Interviewer: Which surface does this nanobody cover? Its target is a DUF4476 domain-containing protein from Flavobacteriia.

Target sequence: MKKFLFAVVFLIGTTVTFAQDRNTAVCGTKISLTQGKDAGKIIVKLPTEVTAEDVDTYAAYYEKTFTVNFNAQNHEVTFNMITNDENSRRIIIRFLSANQIQNVIVENRVYTITDFYENFLK

Starting nanobody: QVQLQESGGGLVQPGGSLRLSCAASGFTDSIVLYRWYRQAPGEEREFVAFISRGGGYTNYADSVKGRFTISRDNGKNTLYLQMNSLKPEDTAVYFCVASMSPRDKSWGQGTQVTVSS

Predicted structure:
Amino acid sequence: MKKFLFAVVFLIGTTVTFAQDRNTAVCGTKISLTQGKDAGKIIVKLPTEVTAEDVDTYAAYYEKTFTVNFNAQNHEVTFNMITNDENSRRIIIRFLSANQIQNVIVENRVYTITDFYENFLK
Amino acid sequence: QVQLQESGGGLVQPGGSLRLSCAASGFTDSIVLYRWYRQAPGEEREFVAFISRGGGYTNYADSVKGRFTISRDNGKNTLYLQMNSLKPEDTAVYFCVASMSPRDKSWGQGTQVTVSS
């Protein structure tokens, strides 16, 4: 019923797991991911704890592979691929890992970042 | 270690232009992103612009878009900020910052820009 932010977990009746949200990104539909893969424009919603400074600094490591546009209002990062091939799209996983993202939700299903690559970005 | 030295600040009339420089020295191969910040008296530091090491990734604060241009000269390890159409609101100390990671940054000492009649 109600969402809970991360807090010190404990006591009967308290289940707060905000750290899980911190390690998980969200994508749209399988169709939107297929279209994004084909267009070289992949969109991922990052946890609110990832700041614009985090995004900008980590994206700079990969400036030869992609650039990013980060919308701070909805926390969506758009990867604009410079070269749009399977090896270049794999580098998105390194960006996610650098930001401590381990999982991606696609259509209410949780994938590890490795499985996300294999199923949607390869 | 990375050391940064700003120059090019000064007094300019509204509508004028200045070009700030930031010379980087030391272990500059570790730098991934360069930024300009500014700080007016009594205010918090404000982001102005960034550019990646290779120059292919840039962004600007809304307040300076279209008036300021960030650039780099790789051969000289120098960061620039071209400031056009200057306004009194641009009056501040301008700092260059080099990031090796989000938590590992080096700051310059700052250069004063004053826009006044």

Designer: It covers a mostly helical stretch of the target from Glu53 to Lys64, plus the strand residues Thr67 and Val68. The binder's CDR1 lies over the middle, CDR2 reaches target Glu63 and the strand, and CDR3 meets target Glu53 and Asp54. Numbering is sequential along each chain, with no antibody scheme. All structures and outcomes here are computed, and none is measured in a lab.

Interviewer: What happens when the binder's Pro102 is changed to Phe?

Designer: That is predicted to diminish binding sharply. This CDR3 proline rests against target Asp54, Thr57 and Tyr58, and the variant has no reliable pose. The site may need proline's compactness or its hold on the loop's shape.

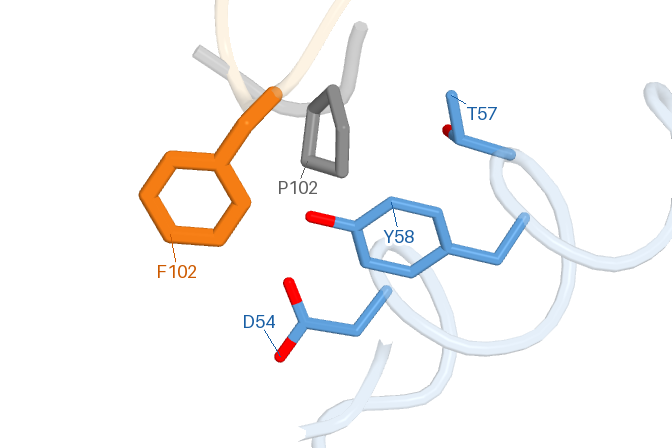
Pro102 to Phe, overlaid on the earlier pose, with the old side chain gray, the new one orange and target Asp54, Thr57 and Tyr58 blue. Only one of the repeated predictions is pictured each time, with dashes for its possible hydrogen bonds; only those that persist from model to model count as bonds in the text.

Interviewer: And Tyr57 to His with Lys105 to Leu?

Designer: The pair is expected to reduce affinity greatly. In CDR2, Tyr57 hydrogen-bonds to target Asp56 and covers target Ala59, Ala60, Thr67 and Val68, while Lys105 in CDR3 forms a salt bridge with target Glu53. No dependable complex emerges, and either the smaller, more polar ring or the lost charge could be responsible.

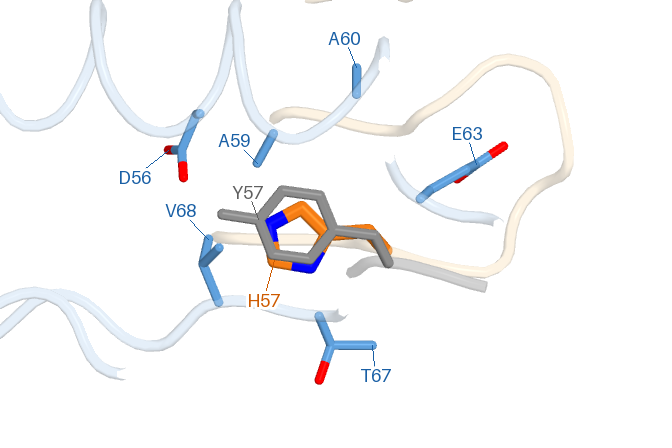
Tyr57 to His beside target Asp56, Ala59, Ala60, Thr67 and Val68.

Interviewer: What about Tyr57 to Trp with Ser101 to Ala?

Designer: Together they are predicted to diminish binding. Tryptophan covers the same patch without the hydrogen bond, and CDR3 position 101 only grazes target Thr57 and Tyr61 either way. The larger ring may fit less well, but the two effects cannot be separated.

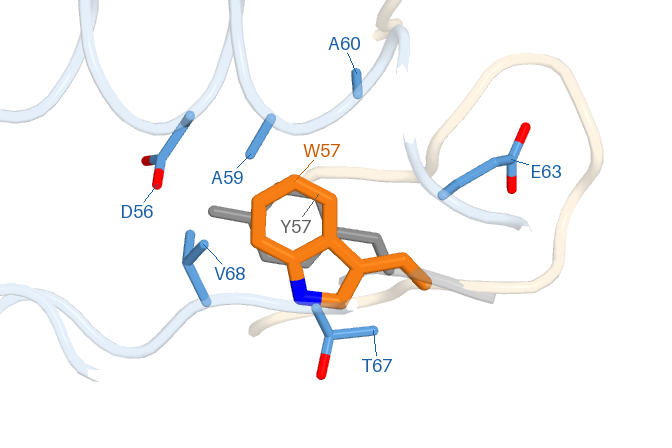
Tyr57 to Trp near target Asp56, Ala59, Ala60, Thr67 and Val68.

Interviewer: How does Ser101 to Glu fare?

Designer: It is expected to reduce affinity steeply. Serine hardly touches the target, so lost contacts do not explain why the pose becomes uncertain. A negative charge may be unwelcome near this acidic surface.

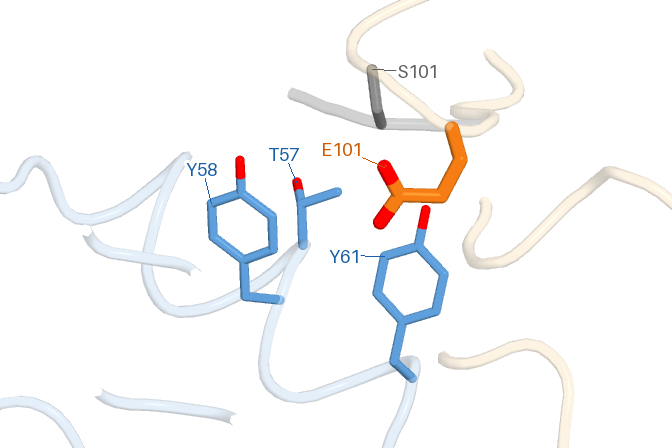
Ser101 to Glu, overlaid on the earlier pose, with target Thr57, Tyr58 and Tyr61.

Interviewer: And Gly54 to Pro?

Designer: This mutation is predicted to diminish binding severely. In CDR2, Gly54 makes a backbone hydrogen bond to target Glu63, and the variant cannot be placed with confidence. Proline lacks an amide hydrogen and restricts the backbone, either of which could disrupt the turn.

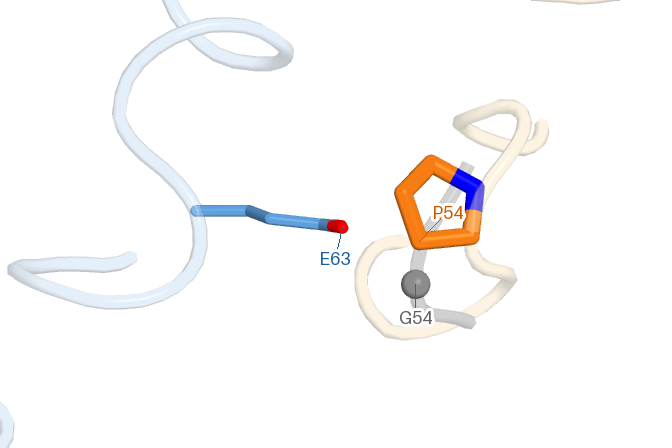
Gly54 to Pro beside target Glu63.

Interviewer: What comes of Leu33 to Ile with Tyr57 to Gly?

Designer: They are expected to reduce affinity greatly. Leu33 in CDR1 nestles against target Asp56, Thr57 and Ala60. Isoleucine branches differently, and glycine removes the ring at 57 altogether. Either could explain the absence of a convincing pose.

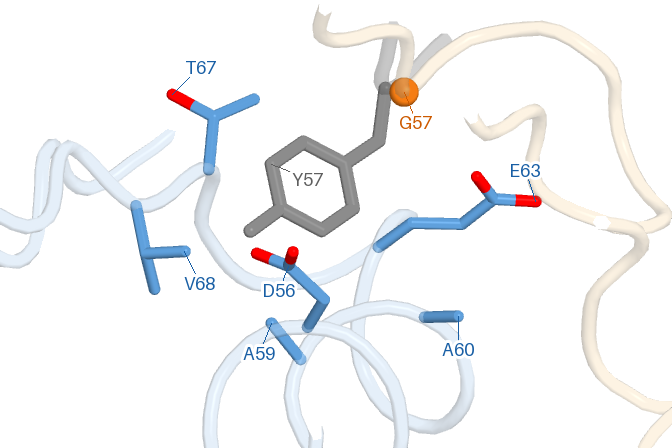
Tyr57 to Gly with target Asp56, Ala59, Ala60, Thr67 and Val68.

Interviewer: What does Phe50 to Arg do?

Designer: Predicted binding stays about level. Arginine keeps this CDR2 position against target Asp56 and adds a salt bridge. However, binder Leu33 and Arg35 lose contacts with target Thr57, and Met100 loses its backbone hydrogen bond to target Tyr61, perhaps cancelling the gain. The starting design remains the running best.

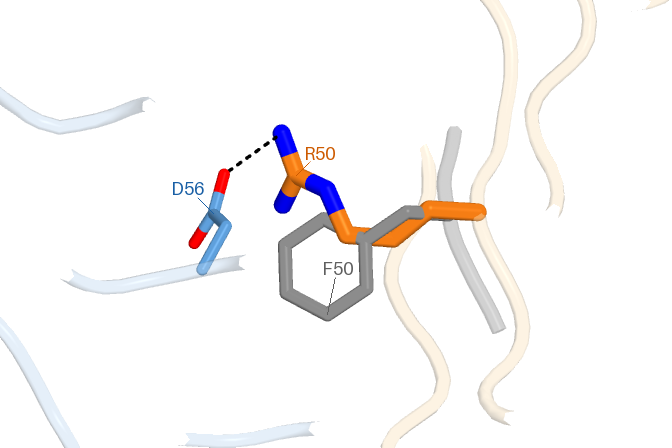
Phe50 to Arg beside target Asp56.

Interviewer: And Tyr57 to Phe?

Designer: That is predicted to boost binding, and it becomes the running best. The ring touches the same five target residues while giving up the hydrogen bond to target Asp56. The hydroxyl therefore looks dispensable, and this largely nonpolar patch may prefer a plain aromatic ring.

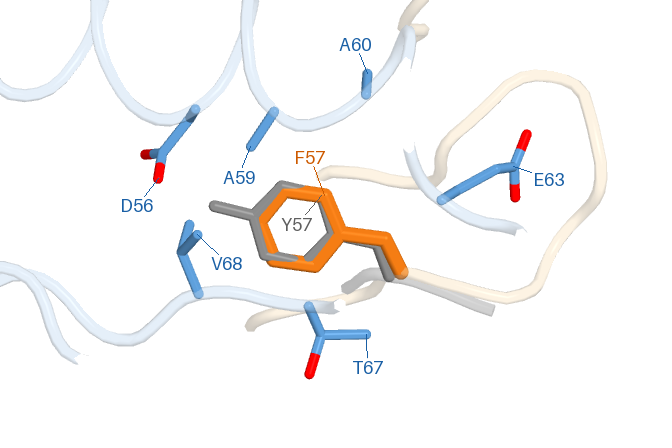
Tyr57 to Phe near target Asp56, Ala59, Ala60, Thr67 and Val68.

Interviewer: How about Arg35 to Lys?

Designer: It is expected to reduce affinity sharply. Arg35 in CDR1 hydrogen-bonds to target Thr57, and lysine leaves no trustworthy pose. Since the charge is unchanged, arginine's reach or hydrogen-bonding geometry probably matters.

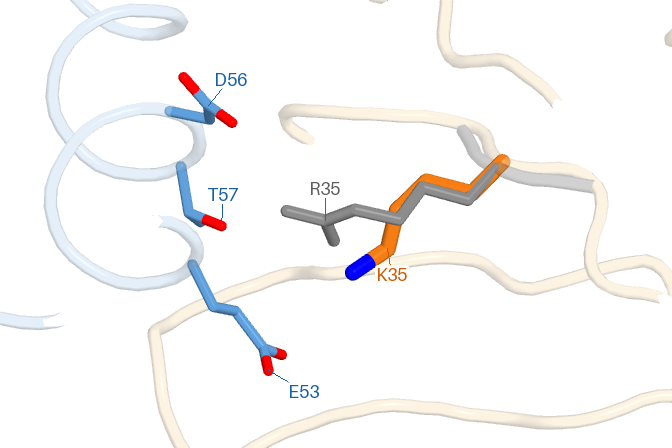
Arg35 to Lys, overlaid on the earlier pose, with target Glu53, Asp56 and Thr57.

Interviewer: The next round pairs Gly54 to Tyr with Met100 to Gln. What happens?

Designer: The combination is expected to enhance affinity, so both join Phe57 in the running best. Tyr54 keeps the backbone bond to target Glu63 and adds packing against target Glu63 and Lys64. Gln100 in CDR3 keeps the backbone bond to target Tyr61. Binder Val32 also gains contact with target Ala60, and binder Arg53 a backbone bond to target Glu63. The extra packing is a plausible cause, though neither mutation can take sole credit.

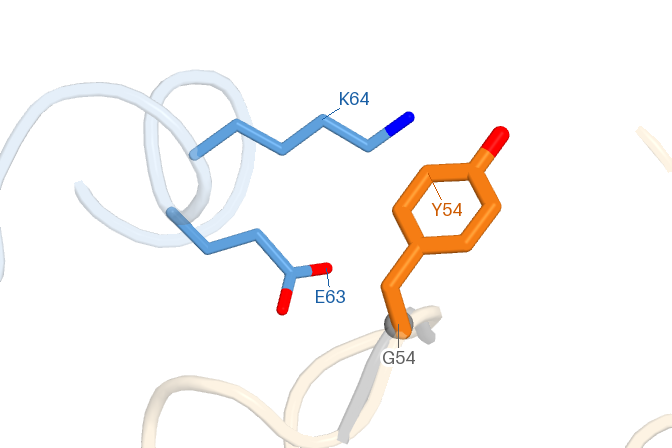
Gly54 to Tyr with target Glu63 and Lys64.

Interviewer: And Ser52 to Thr with Ser101 to Ala?

Designer: These are predicted to diminish binding greatly. Thr52 retains serine's hydrogen bond to target Glu63 and adds contact with target Ala60, while position 101 stays peripheral. But binder Gly55 loses its bond to target Glu63, and Phe57 comes away from target Asp56 and Ala59. The added methyl may crowd CDR2, although Ala101 could contribute.

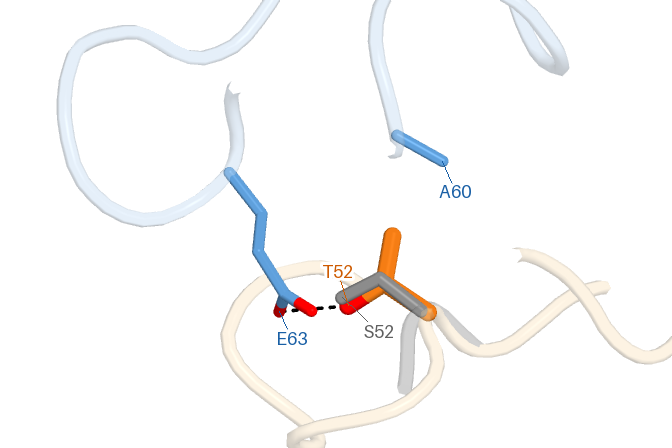
Ser52 to Thr beside target Ala60 and Glu63.

Interviewer: What about Tyr54 to Ser?

Designer: Expect it to reduce affinity steeply. No reliable pose remains, and serine is probably too small to replace the ring against target Glu63 and Lys64. Glycine is tolerated here in earlier designs, perhaps through a flexibility that serine lacks.

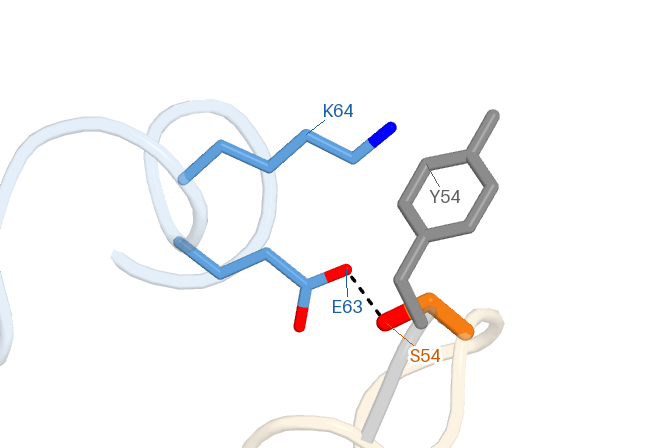
Tyr54 to Ser near target Glu63 and Lys64.

Interviewer: And Tyr54 to Arg?

Designer: That too is predicted to diminish binding severely, leaving the placement uncertain. Arginine could in principle pair with target Glu63, but target Lys64 might repel it. Size alone does not seem to substitute for the ring.

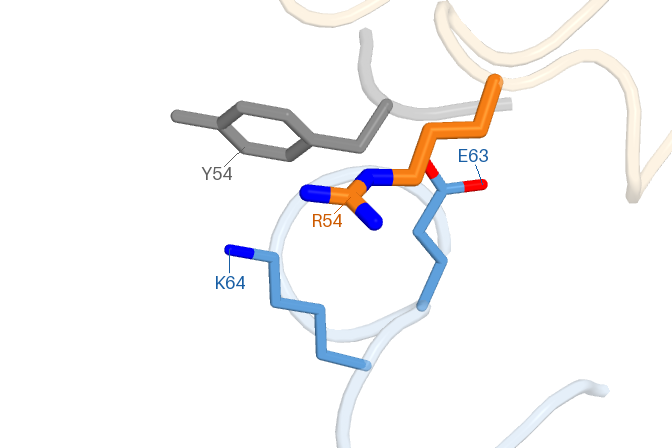
Tyr54 to Arg beside target Glu63 and Lys64.

Interviewer: How do Leu33 to Pro and Ser101 to Arg fare together?

Designer: They are expected to reduce affinity greatly. Position 33 keeps target Ala60 but trades target Asp56 and Thr57 for Tyr61, while Arg101 only brushes target Thr57. Despite new contacts elsewhere, binder Val32 loses its packing and Phe57 leaves target Thr67. Proline may distort CDR1, though its effect is not isolated.

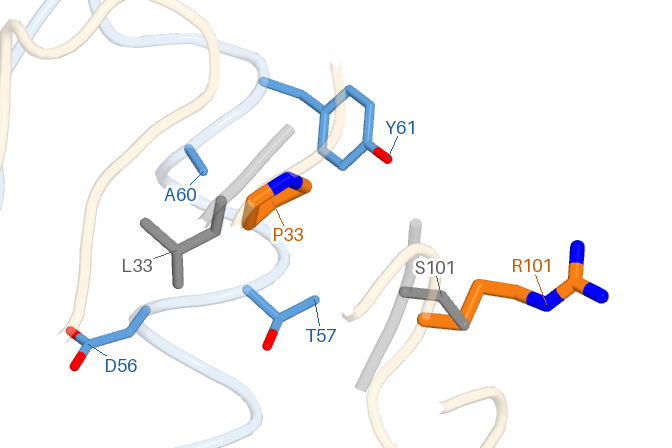
Leu33 to Pro and Ser101 to Arg with target Asp56, Thr57, Ala60 and Tyr61.

Interviewer: What does Gly56 to Ala do?

Designer: It is predicted to diminish binding sharply. Alanine keeps the backbone bond to target Glu63 and adds packing there, yet binder Pro102 and Arg103 lose target Asp54, including a salt bridge. One methyl in CDR2 may tilt the binder enough to loosen CDR3.

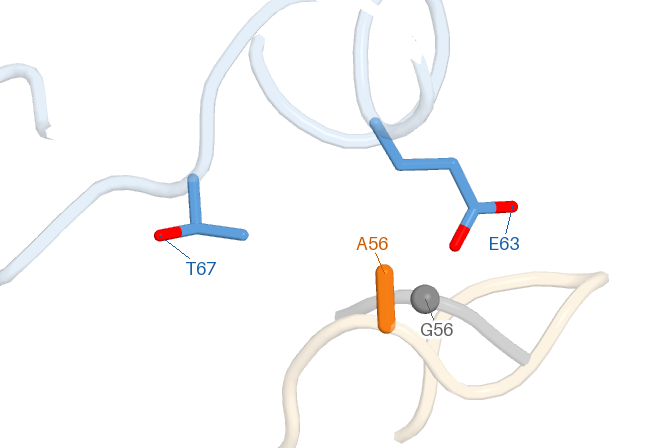
Gly56 to Ala near target Glu63 and Thr67.

Interviewer: And Val32 to Tyr with Gln100 to Arg?

Designer: This round is expected to reduce affinity. Tyr32 still lies against target Ala60 and Tyr61 and adds a hydrogen bond to the backbone of target Thr57. Arg100, though, loses the bond to target Tyr61, and binder Leu33 and Phe57 shed some packing. Gains here and elsewhere apparently fail to compensate.

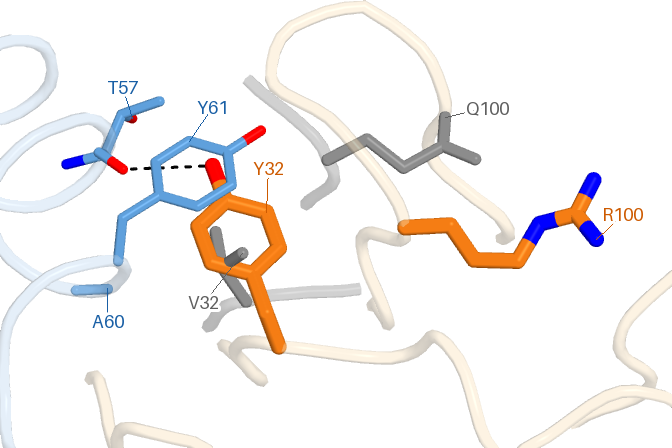
Val32 to Tyr and Gln100 to Arg with target Thr57, Ala60 and Tyr61.

Interviewer: What about Leu33 to Gly?

Designer: The change is predicted to diminish binding greatly. Leucine's contacts with target Asp56, Thr57 and Ala60 vanish, and CDR3 loses its links to target Asp54 and Tyr61. That suggests this central side chain also helps seat the neighbouring loop.

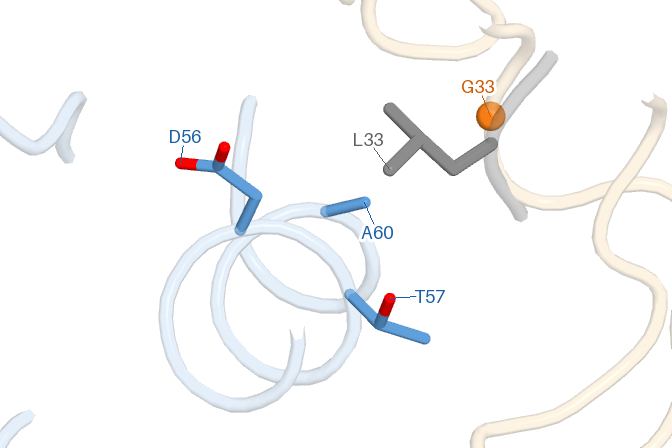
Leu33 to Gly beside target Asp56, Thr57 and Ala60.

Interviewer: And Ser52 to His with Gly55 to Arg?

Designer: Together they are expected to reduce affinity severely. Both original residues hydrogen-bond to target Glu63, Gly55 through its backbone, and the variant finds no convincing pose. The turn may lack room for one or both larger side chains.

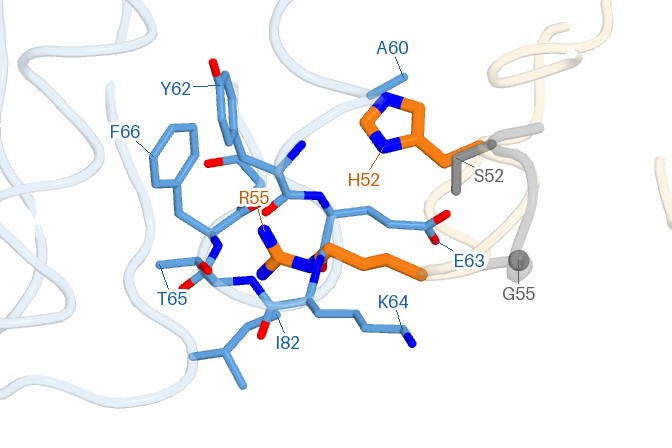
Ser52 to His and Gly55 to Arg, overlaid on the earlier pose, with target residues including Ala60, Glu63 and Lys64.

Interviewer: What follows from Phe57 to Leu with Lys105 to Asn?

Designer: The pair is predicted to diminish binding steeply, with no dependable complex. Leucine lacks the flat ring that spans the target's helix and strand, and asparagine cannot form the salt bridge to target Glu53. Either loss might be decisive.

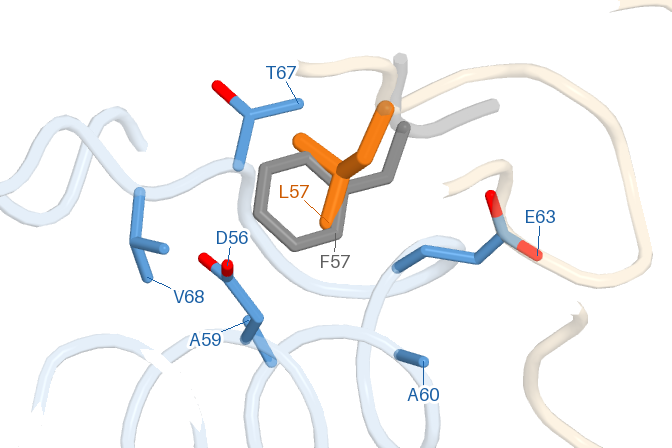
Phe57 to Leu near target Asp56, Ala59, Ala60, Thr67 and Val68.

Interviewer: Which design comes out best overall?

Designer: The one carrying Gly54 to Tyr, Tyr57 to Phe and Met100 to Gln. Together these are expected to enhance affinity greatly over the start, although the modelled interface is only moderately confident.

Final nanobody: QVQLQESGGGLVQPGGSLRLSCAASGFTDSIVLYRWYRQAPGEEREFVAFISRYGGFTNYADSVKGRFTISRDNGKNTLYLQMNSLKPEDTAVYFCVASQSPRDKSWGQGTQVTVSS

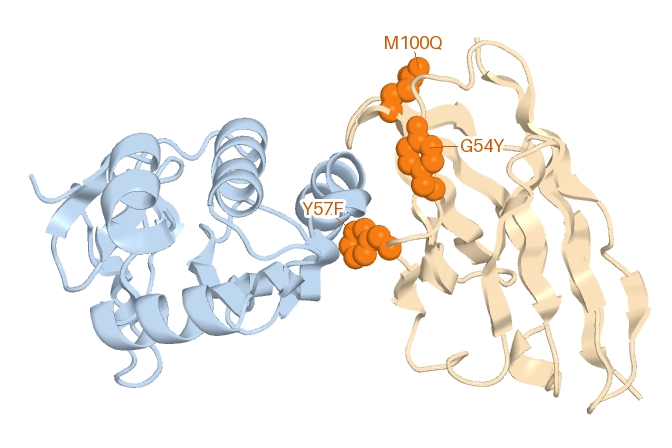
The final complex, with the target pale blue, the binder pale orange and the changed side chains Tyr54, Phe57 and Gln100 as orange spheres.

Interviewer: So what does this target want from a binder?

Designer: The predictions favor a nonpolar centre, with binder Val32 and Leu33 around target Ala60 and Phe57 reaching the strand. They favor a CDR2 turn that surrounds target Glu63 with hydrogen bonds, keeping Ser52, Gly55 and Gly56 small and placing tyrosine at 54. Binder Arg35 and the backbone at 100 supply bonds to target Thr57 and Tyr61. At the acidic end, compact Pro102 and positive Arg103 and Lys105 meet target Asp54 and Glu53.

They disfavor crowding the small CDR2 positions, removing the side chain at 33, putting proline, serine or arginine at 54, and placing lysine at 35, glutamate at 101 or phenylalanine at 102. An added contact is best weighed against what it displaces elsewhere.